User: A glutamate on a strand of the target lies amid the binder's loops, flanked by hydrophobic residues. The target is an anti-anti-sigma factor from Vibrionaceae, and the binder is a nanobody.

Target: MDCLLGESLEISTVMDAKIQYAEWLKQSSLLRVNASQVSKVDTAGVQLLASLFVSAKQLNVAIELSESSAVLTEAFVTLGLTSVFNDETDG

Starting nanobody: EVQLVESGGGLVQAGGFLRLSCELRGSVLGFNTRAWFRQAPGKEREFVAGMFRNEPRVEFVKGRFTISRDNAKSTVYLQMSSLKPEDTAIYFCARSLQYRFSSAEEDYHYWGRGTQVTVSS

Structure prediction before any mutation:
């Protein structure tokens, strides 16, 4: 299932994103999350995205994140969330 | 994009050894179980070995093949020893995006082109 993130992953969009992420997890056993449009992030938005990946792990839903922008990637690192999105750092 | 690149295949005499390499290329995040499957002429593709995080699993060739991982190179290796003519097959590297181990090929989402291993008697 192809899942396109919006331009903003911020406190102002997290309520709508939370509903959308829950629907994605119900609809498919494979989520291909595309971050190509993401240009604005804050801590709340990035943490909610991380919770999607934690939920997919717990529900055995296959998931990937593609085309992450520099702003989103830097936020992962700053918040210490890199291992949530890429398990190769655990090994 | 995302690409699995196998190398190290070839022709070897019975009793020999080979090391296959599977490199993950591309910028994709997610869970990353890597496995080796093989397909002999006229047979179905079968699971050989896999690496879930740091936990190796080996089937059908236990004691002769080992699997290892080099995370700095994003590479998984299949060390094959005591090779027999029956090991002749195309060896495929595969990646699963699930956070669970599976030996079922339908649970793997990315596949390499395969590398030929031929063991002569």
């Amino acid at each position: 299932m192809d899942c396109l993130l919006g331009e903003s992953l911020e406190i102002s969009t997290v309520m709508d994103a939370k509903i959308q992420y829950a629907e994605w997890l119900k609809q498919s056993s494979l989520l291909r999350v595309n971050a190509s449009q993401v240009s604005k992030v804050d801590t709340a938005g990035v943490q909610l995205l991380a919770s999607l990946f934690v939920s997919a792990k717990q529900l055995n839903v296959a998931i990937e994140l593609s085309e992450s922008s520099a702003v989103l990637t830097e936020a992962f690192v700053t918040l210490g969330l890199t291992s949530v999105f890429n398990d190769e750092t655990d090994g | 994009e995302v690409q699995l690149v196998e190398s190290g295949g070839g022709l070897v005499q019975a009793g020999g050894f080979l090391r296959l390499s599977c490199e993950l290329r591309g910028s994709v995040l997610g869970f990353n179980t890597r496995a080796w499957f093989r397909q002999a002429p006229g047979k179905e593709r079968e699971f050989v070995a896999g690496m879930f995080r740091n936990e190796p699993r080996v089937e059908f060739v236990k004691g002769r093949f080992t699997i290892s991982r080099d995370n700095a190179k994003s590479t998984v290796y299949l060390q094959m020893s005591s090779l027999k003519p029956e090991d002749t097959a195309i060896y495929f590297c595969a990646r699963s995006l699930q956070y669970r181990f599976s030996s079922a090929e339908e649970d793997y989402h990315y596949w390499g082109r395969g590398t030929q291993v031929t063991v002569s008697s």

How do they meet?

Expert: That glutamate, E64, touches the binder's V28, L97 and Y110, numbering sequentially rather than by an antibody scheme. The binder's L29 rests against target L65, F76 and F85. All structures and outcomes here are computed, with no lab measurement behind them. Each variant is compared with the parent, the best design so far.

User: Binder R53 in CDR2 forms a salt bridge with target D90 but sits near the positive K57. What consequence does R53->K have for binding?

Expert: Essentially none is predicted, and the parent stays. Lysine only grazes target T89, and binder R34 loses its salt bridge to E88, so neither charge pair seems essential here.

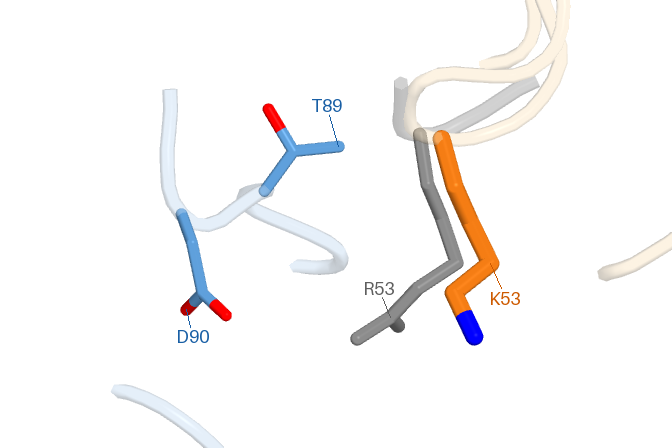
R53->K near target T89 and D90, with the old side chain gray, the new one orange and target residues blue. Throughout, dashed lines are the polar contacts of just the one model drawn; the text counts only contacts that most of the models share.

User: Binder Q98 in CDR3 lies against target A62. What is Q98->R likely to do to binding?

Expert: Likely enhance it, by the prediction, so this becomes the parent. Arginine keeps A62 and hydrogen-bonds to the backbone of target N60. Its longer reach probably helps in this setting.

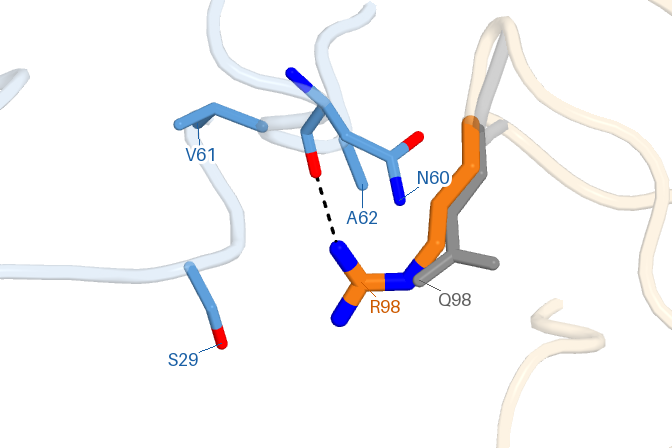
Q98->R beside target N60, V61 and A62.

User: Binder N32 in CDR1 brushes target D87 and E88, while R98 holds N60 and A62. Can I order N32->T with R98->M without losing binding?

Expert: No, predicted binding drops. Threonine hydrogen-bonds to D87 and E88, but methionine hardly reaches N60 or A62. Losing arginine's hydrogen bond may matter, though the replacements cannot be separated.

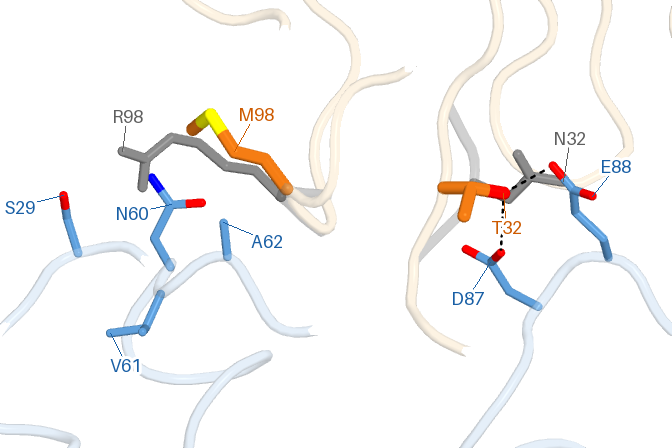
N32->T and R98->M with target N60, A62, D87 and E88.

User: Binder N54 in CDR2 skims target D90 and G91. Tell me plainly whether N54->R helps or harms.

Expert: Neither, really, in the prediction, so the parent stays. Arginine only grazes D90, forming no salt bridge that might reward its charge.

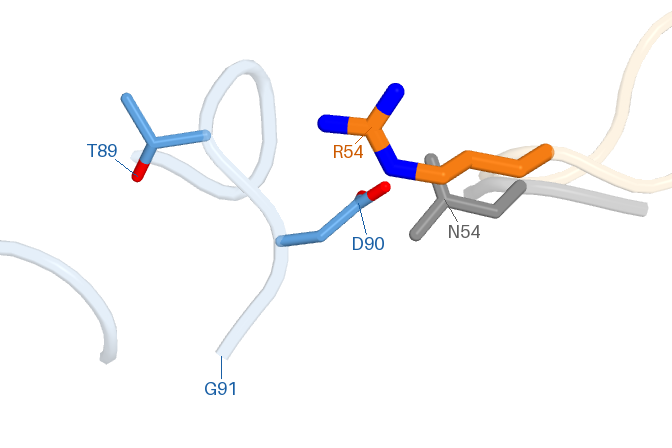
N54->R near target T89, D90 and G91.

User: Binder N32 has only that light contact with target D87 and E88. What follows from N32->R alone?

Expert: Predicted binding weakens, and the variant is dropped. Arginine forms a salt bridge with E88 and a backbone hydrogen bond to D87. These look favorable and do not explain the loss.

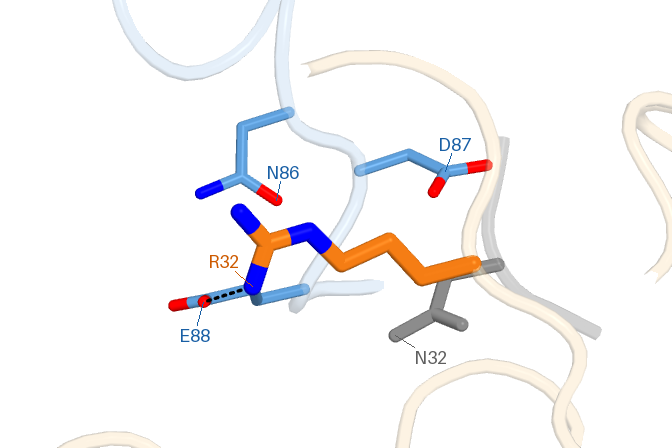
N32->R beside target N86, D87 and E88.

User: Binder Y99 in CDR3 leans on target K57, in a helix. What is Y99->K likely to do?

Expert: Likely diminish predicted binding sharply. The variant has no reliable modelled pose. Plausibly, the ring suits the hydrocarbon stretch of K57, whereas another lysine brings repulsion.

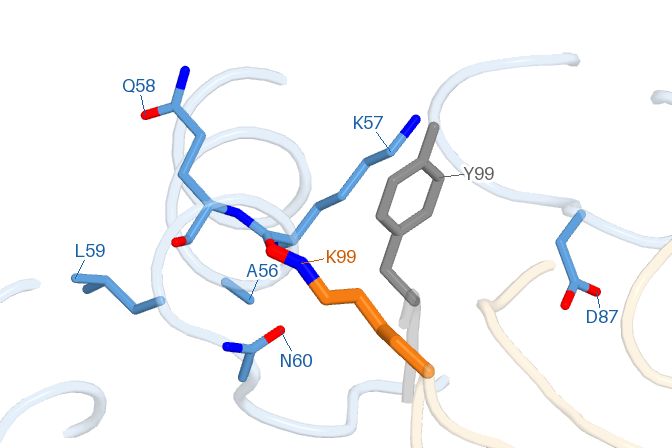
Y99->K near target A56, K57 and N60.

User: Binder L97 in CDR3 touches target A62 and E64 and pairs backbones with I63; R98 holds N60 and A62. Is it safe to order L97->V with R98->G?

Expert: No, binding is expected to fall. Valine keeps only E64, glycine scarcely meets A62, and binder R100 leaves N60. Shorter side chains probably loosen CDR3 from the strand, but neither can be blamed alone.

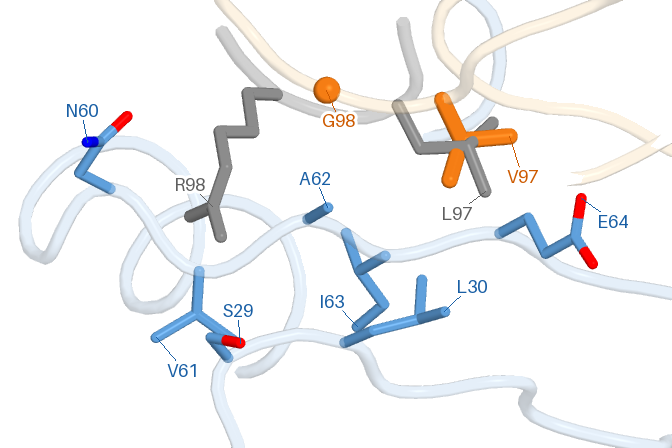
L97->V and R98->G along target N60 to E64.

User: Binder S27 in CDR1 has no stable target contact. Does S27->N help or harm?

Expert: Neither, as computed, so the parent stays. Asparagine rests on target E67, pairs backbones with it and hydrogen-bonds to the S68 backbone, apparently too little to matter alone.

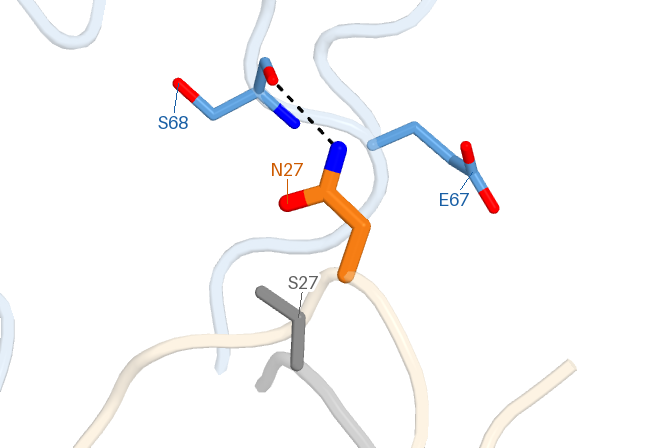
S27->N beside target E67 and S68.

User: The parent still has the unengaged S27, and N32 brushing target D87 and E88. What consequence do S27->N and N32->R have together?

Expert: Predicted binding becomes much stronger, and this is the new parent. N27 again holds E67 and S68. Binder R32 now forms its salt bridge with D87 and hydrogen-bonds to the backbone of target I63, while Y99 gains target A56. Neither replacement helps this way alone, so N27 may settle CDR1 where arginine fits better.

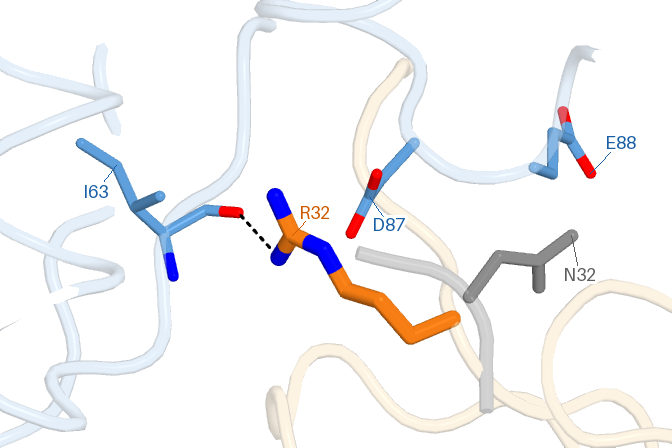
N32->R with target I63, D87 and E88.

User: Binder Y110 in CDR3 hydrogen-bonds to target E64. What should Y110->Q do?

Expert: It greatly diminishes predicted binding. Glutamine makes no lasting contact, and binder R32 loses the I63 backbone. Tyrosine's rigid ring probably delivers a hydroxyl where the shorter glutamine cannot reach.

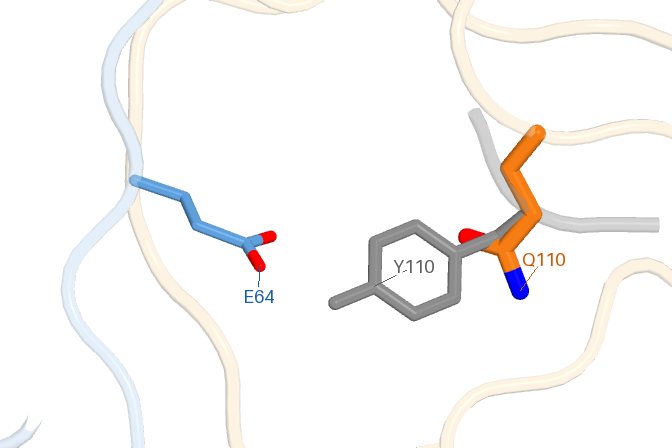
Y110->Q near target E64.

User: In this parent, binder L97 rests on target E64. Can I order L97->I without worry?

Expert: No, predicted binding drops steeply. Isoleucine touches more, namely target L30, A62, I63 and E64, but binder R34 loses E88 and Y99 loses A56. Branching next to the backbone may shift the loop, which would also fit the valine variant.

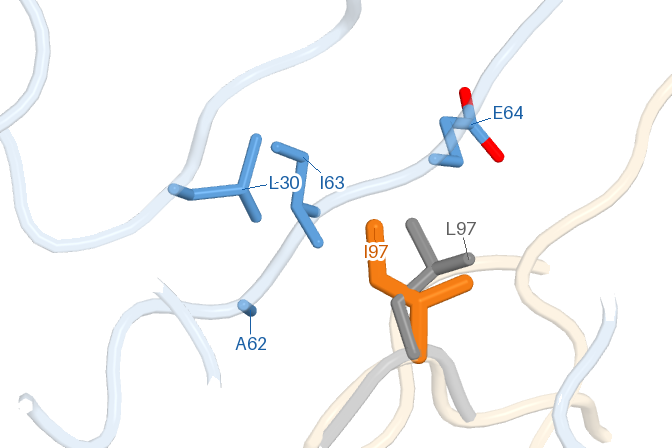
L97->I against target L30, A62, I63 and E64.

User: Binder R100 in CDR3 lies against target N60. Plainly, does R100->N help or harm?

Expert: It harms predicted binding severely. Asparagine hardly reaches N60, and the binder's R32 and Y99 lose I63 and A56, respectively. The long side chain may brace this end of CDR3.

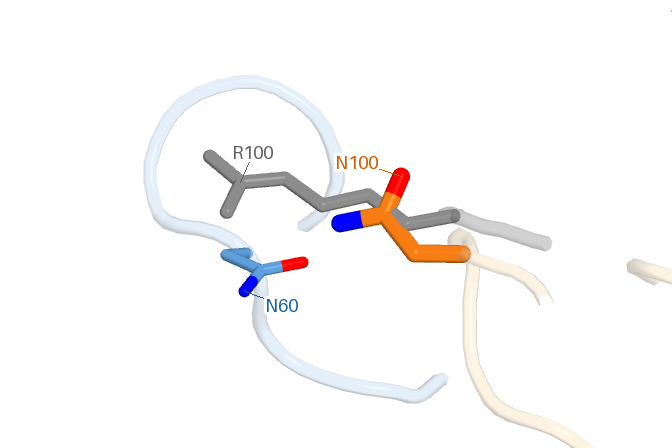
R100->N near target N60.

User: Binder F31 in CDR1 now only grazes target E88. What consequence does F31->Y have?

Expert: Predicted binding becomes much weaker. Tyrosine settles against E88, but binder V28 loses E64 and binder R32 loses the I63 backbone. Accommodating the hydroxyl may displace CDR1.

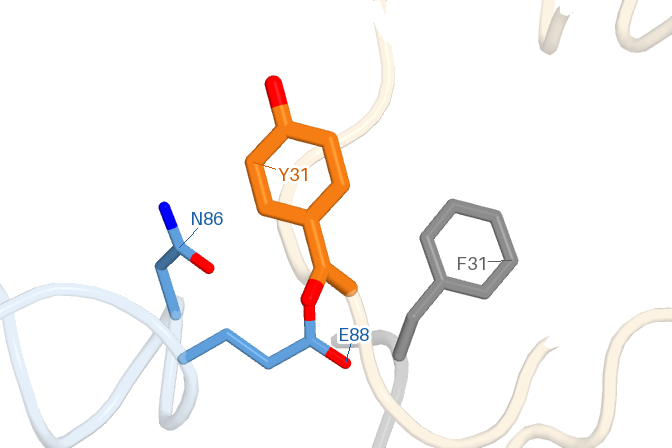
F31->Y beside target N86 and E88.

User: Binder N27 holds target E67 and S68, and G30 pairs backbones with F85. What are N27->I and G30->R likely to do together?

Expert: Likely cut predicted binding drastically, leaving no trustworthy pose. Isoleucine lacks a hydrogen-bonding side chain, and arginine may crowd a spot that suits glycine. Either could be responsible.

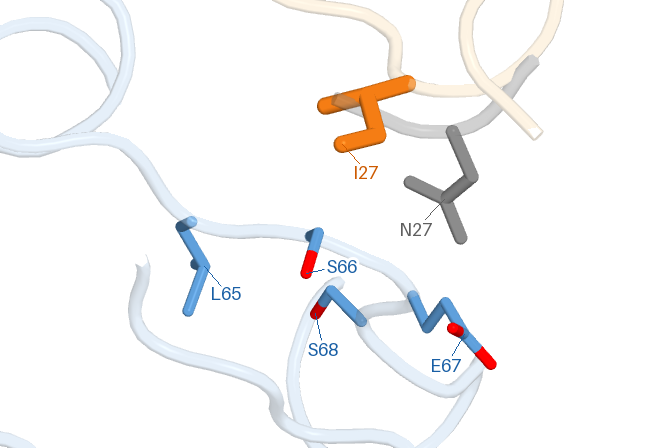
N27->I, laid onto the parent's pose, near target L65 to S68.

User: Binder R98 now just skims target A62. Can I order R98->Q without losing binding?

Expert: Yes, predicted binding improves, and this becomes the parent. Glutamine also just skims A62, while binder Y110 gains a hydrogen bond to the target's own R32. Arginine no longer holds N60 here, so its earlier advantage has probably lapsed.

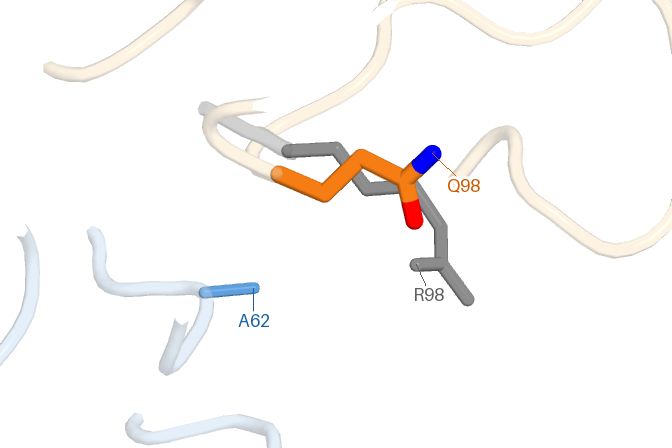
R98->Q near target A62.

User: Binder T33 in CDR1 has no consistent contact, and R53, still near target K57, now forms a salt bridge with D87. Does T33->K with R53->T help or harm?

Expert: It harms predicted binding greatly. Both new residues merely brush D87, and binder R32 loses its D87 salt bridge and its I63 bond. Disrupted charge pairing is a plausible cause, though neither replacement is isolated.

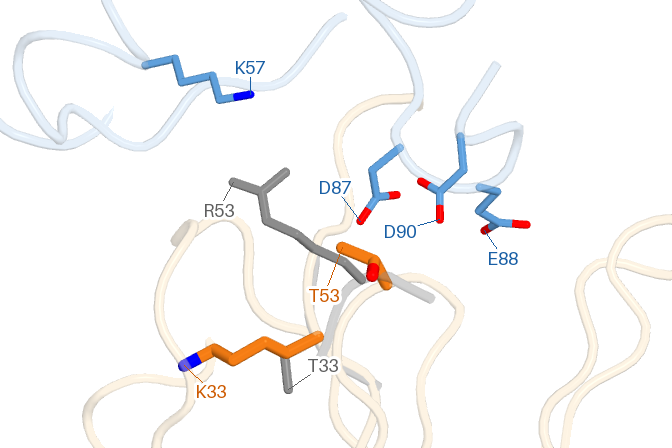
T33->K and R53->T near target K57, D87, E88 and D90.

User: Binder F31 grazes target E88, and Y99 covers A56, K57, V61 and I63. What consequence do F31->Y and Y99->D have together?

Expert: Predicted binding becomes far weaker, with no dependable pose. Aspartate probably cannot cover this largely nonpolar patch, but F31->Y is damaging alone in the previous parent, so the blame may be shared.

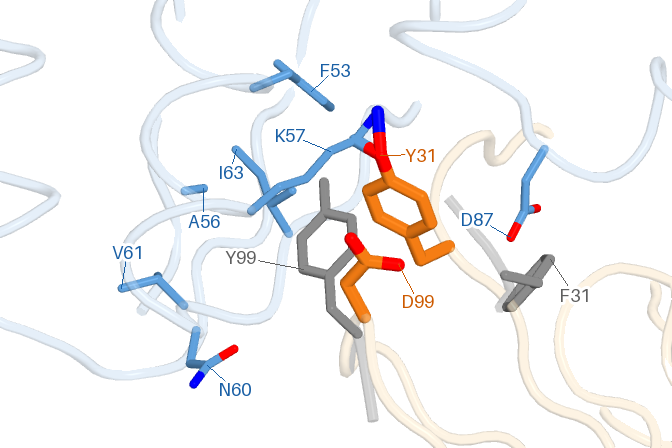
F31->Y and Y99->D near target A56, K57, V61, I63 and D87.

User: Which design is best overall?

Expert: The one carrying S27->N and N32->R, with position 98 back to glutamine. Its modelled interface is confident, and it is predicted to bind far better than the start.

Final nanobody: EVQLVESGGGLVQAGGFLRLSCELRGNVLGFRTRAWFRQAPGKEREFVAGMFRNEPRVEFVKGRFTISRDNAKSTVYLQMSSLKPEDTAIYFCARSLQYRFSSAEEDYHYWGRGTQVTVSS

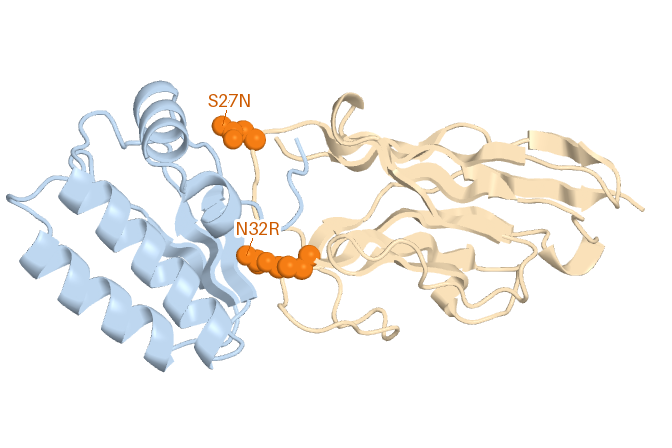
The final complex, with the target pale blue, the binder pale orange and side chains that differ from the start as orange spheres.

User: What does this target want from a binder?

Expert: The predictions favor a CDR1 that pairs backbones with target E67, L65 and F85 through N27, L29 and G30, with leucine's side chain against L65 and F85. They favor positive side chains facing the acidic loop: binder R32 and R53 at D87, and R34 at E88. R32 pays off only alongside N27.

In CDR3, they favor leucine at 97 and tyrosine at 110 against target E64, an aromatic ring at 99 over A56, K57, V61 and I63, and a long arginine at 100 against N60. The preference at 98 depends on the rest of the binder.

They argue against charge at 99, branching near the backbone at 97, a hydroxyl on F31, and shorter side chains at 100 or 110. Extra contacts alone are a poor guide, since several variants gain them locally while losing others across the interface.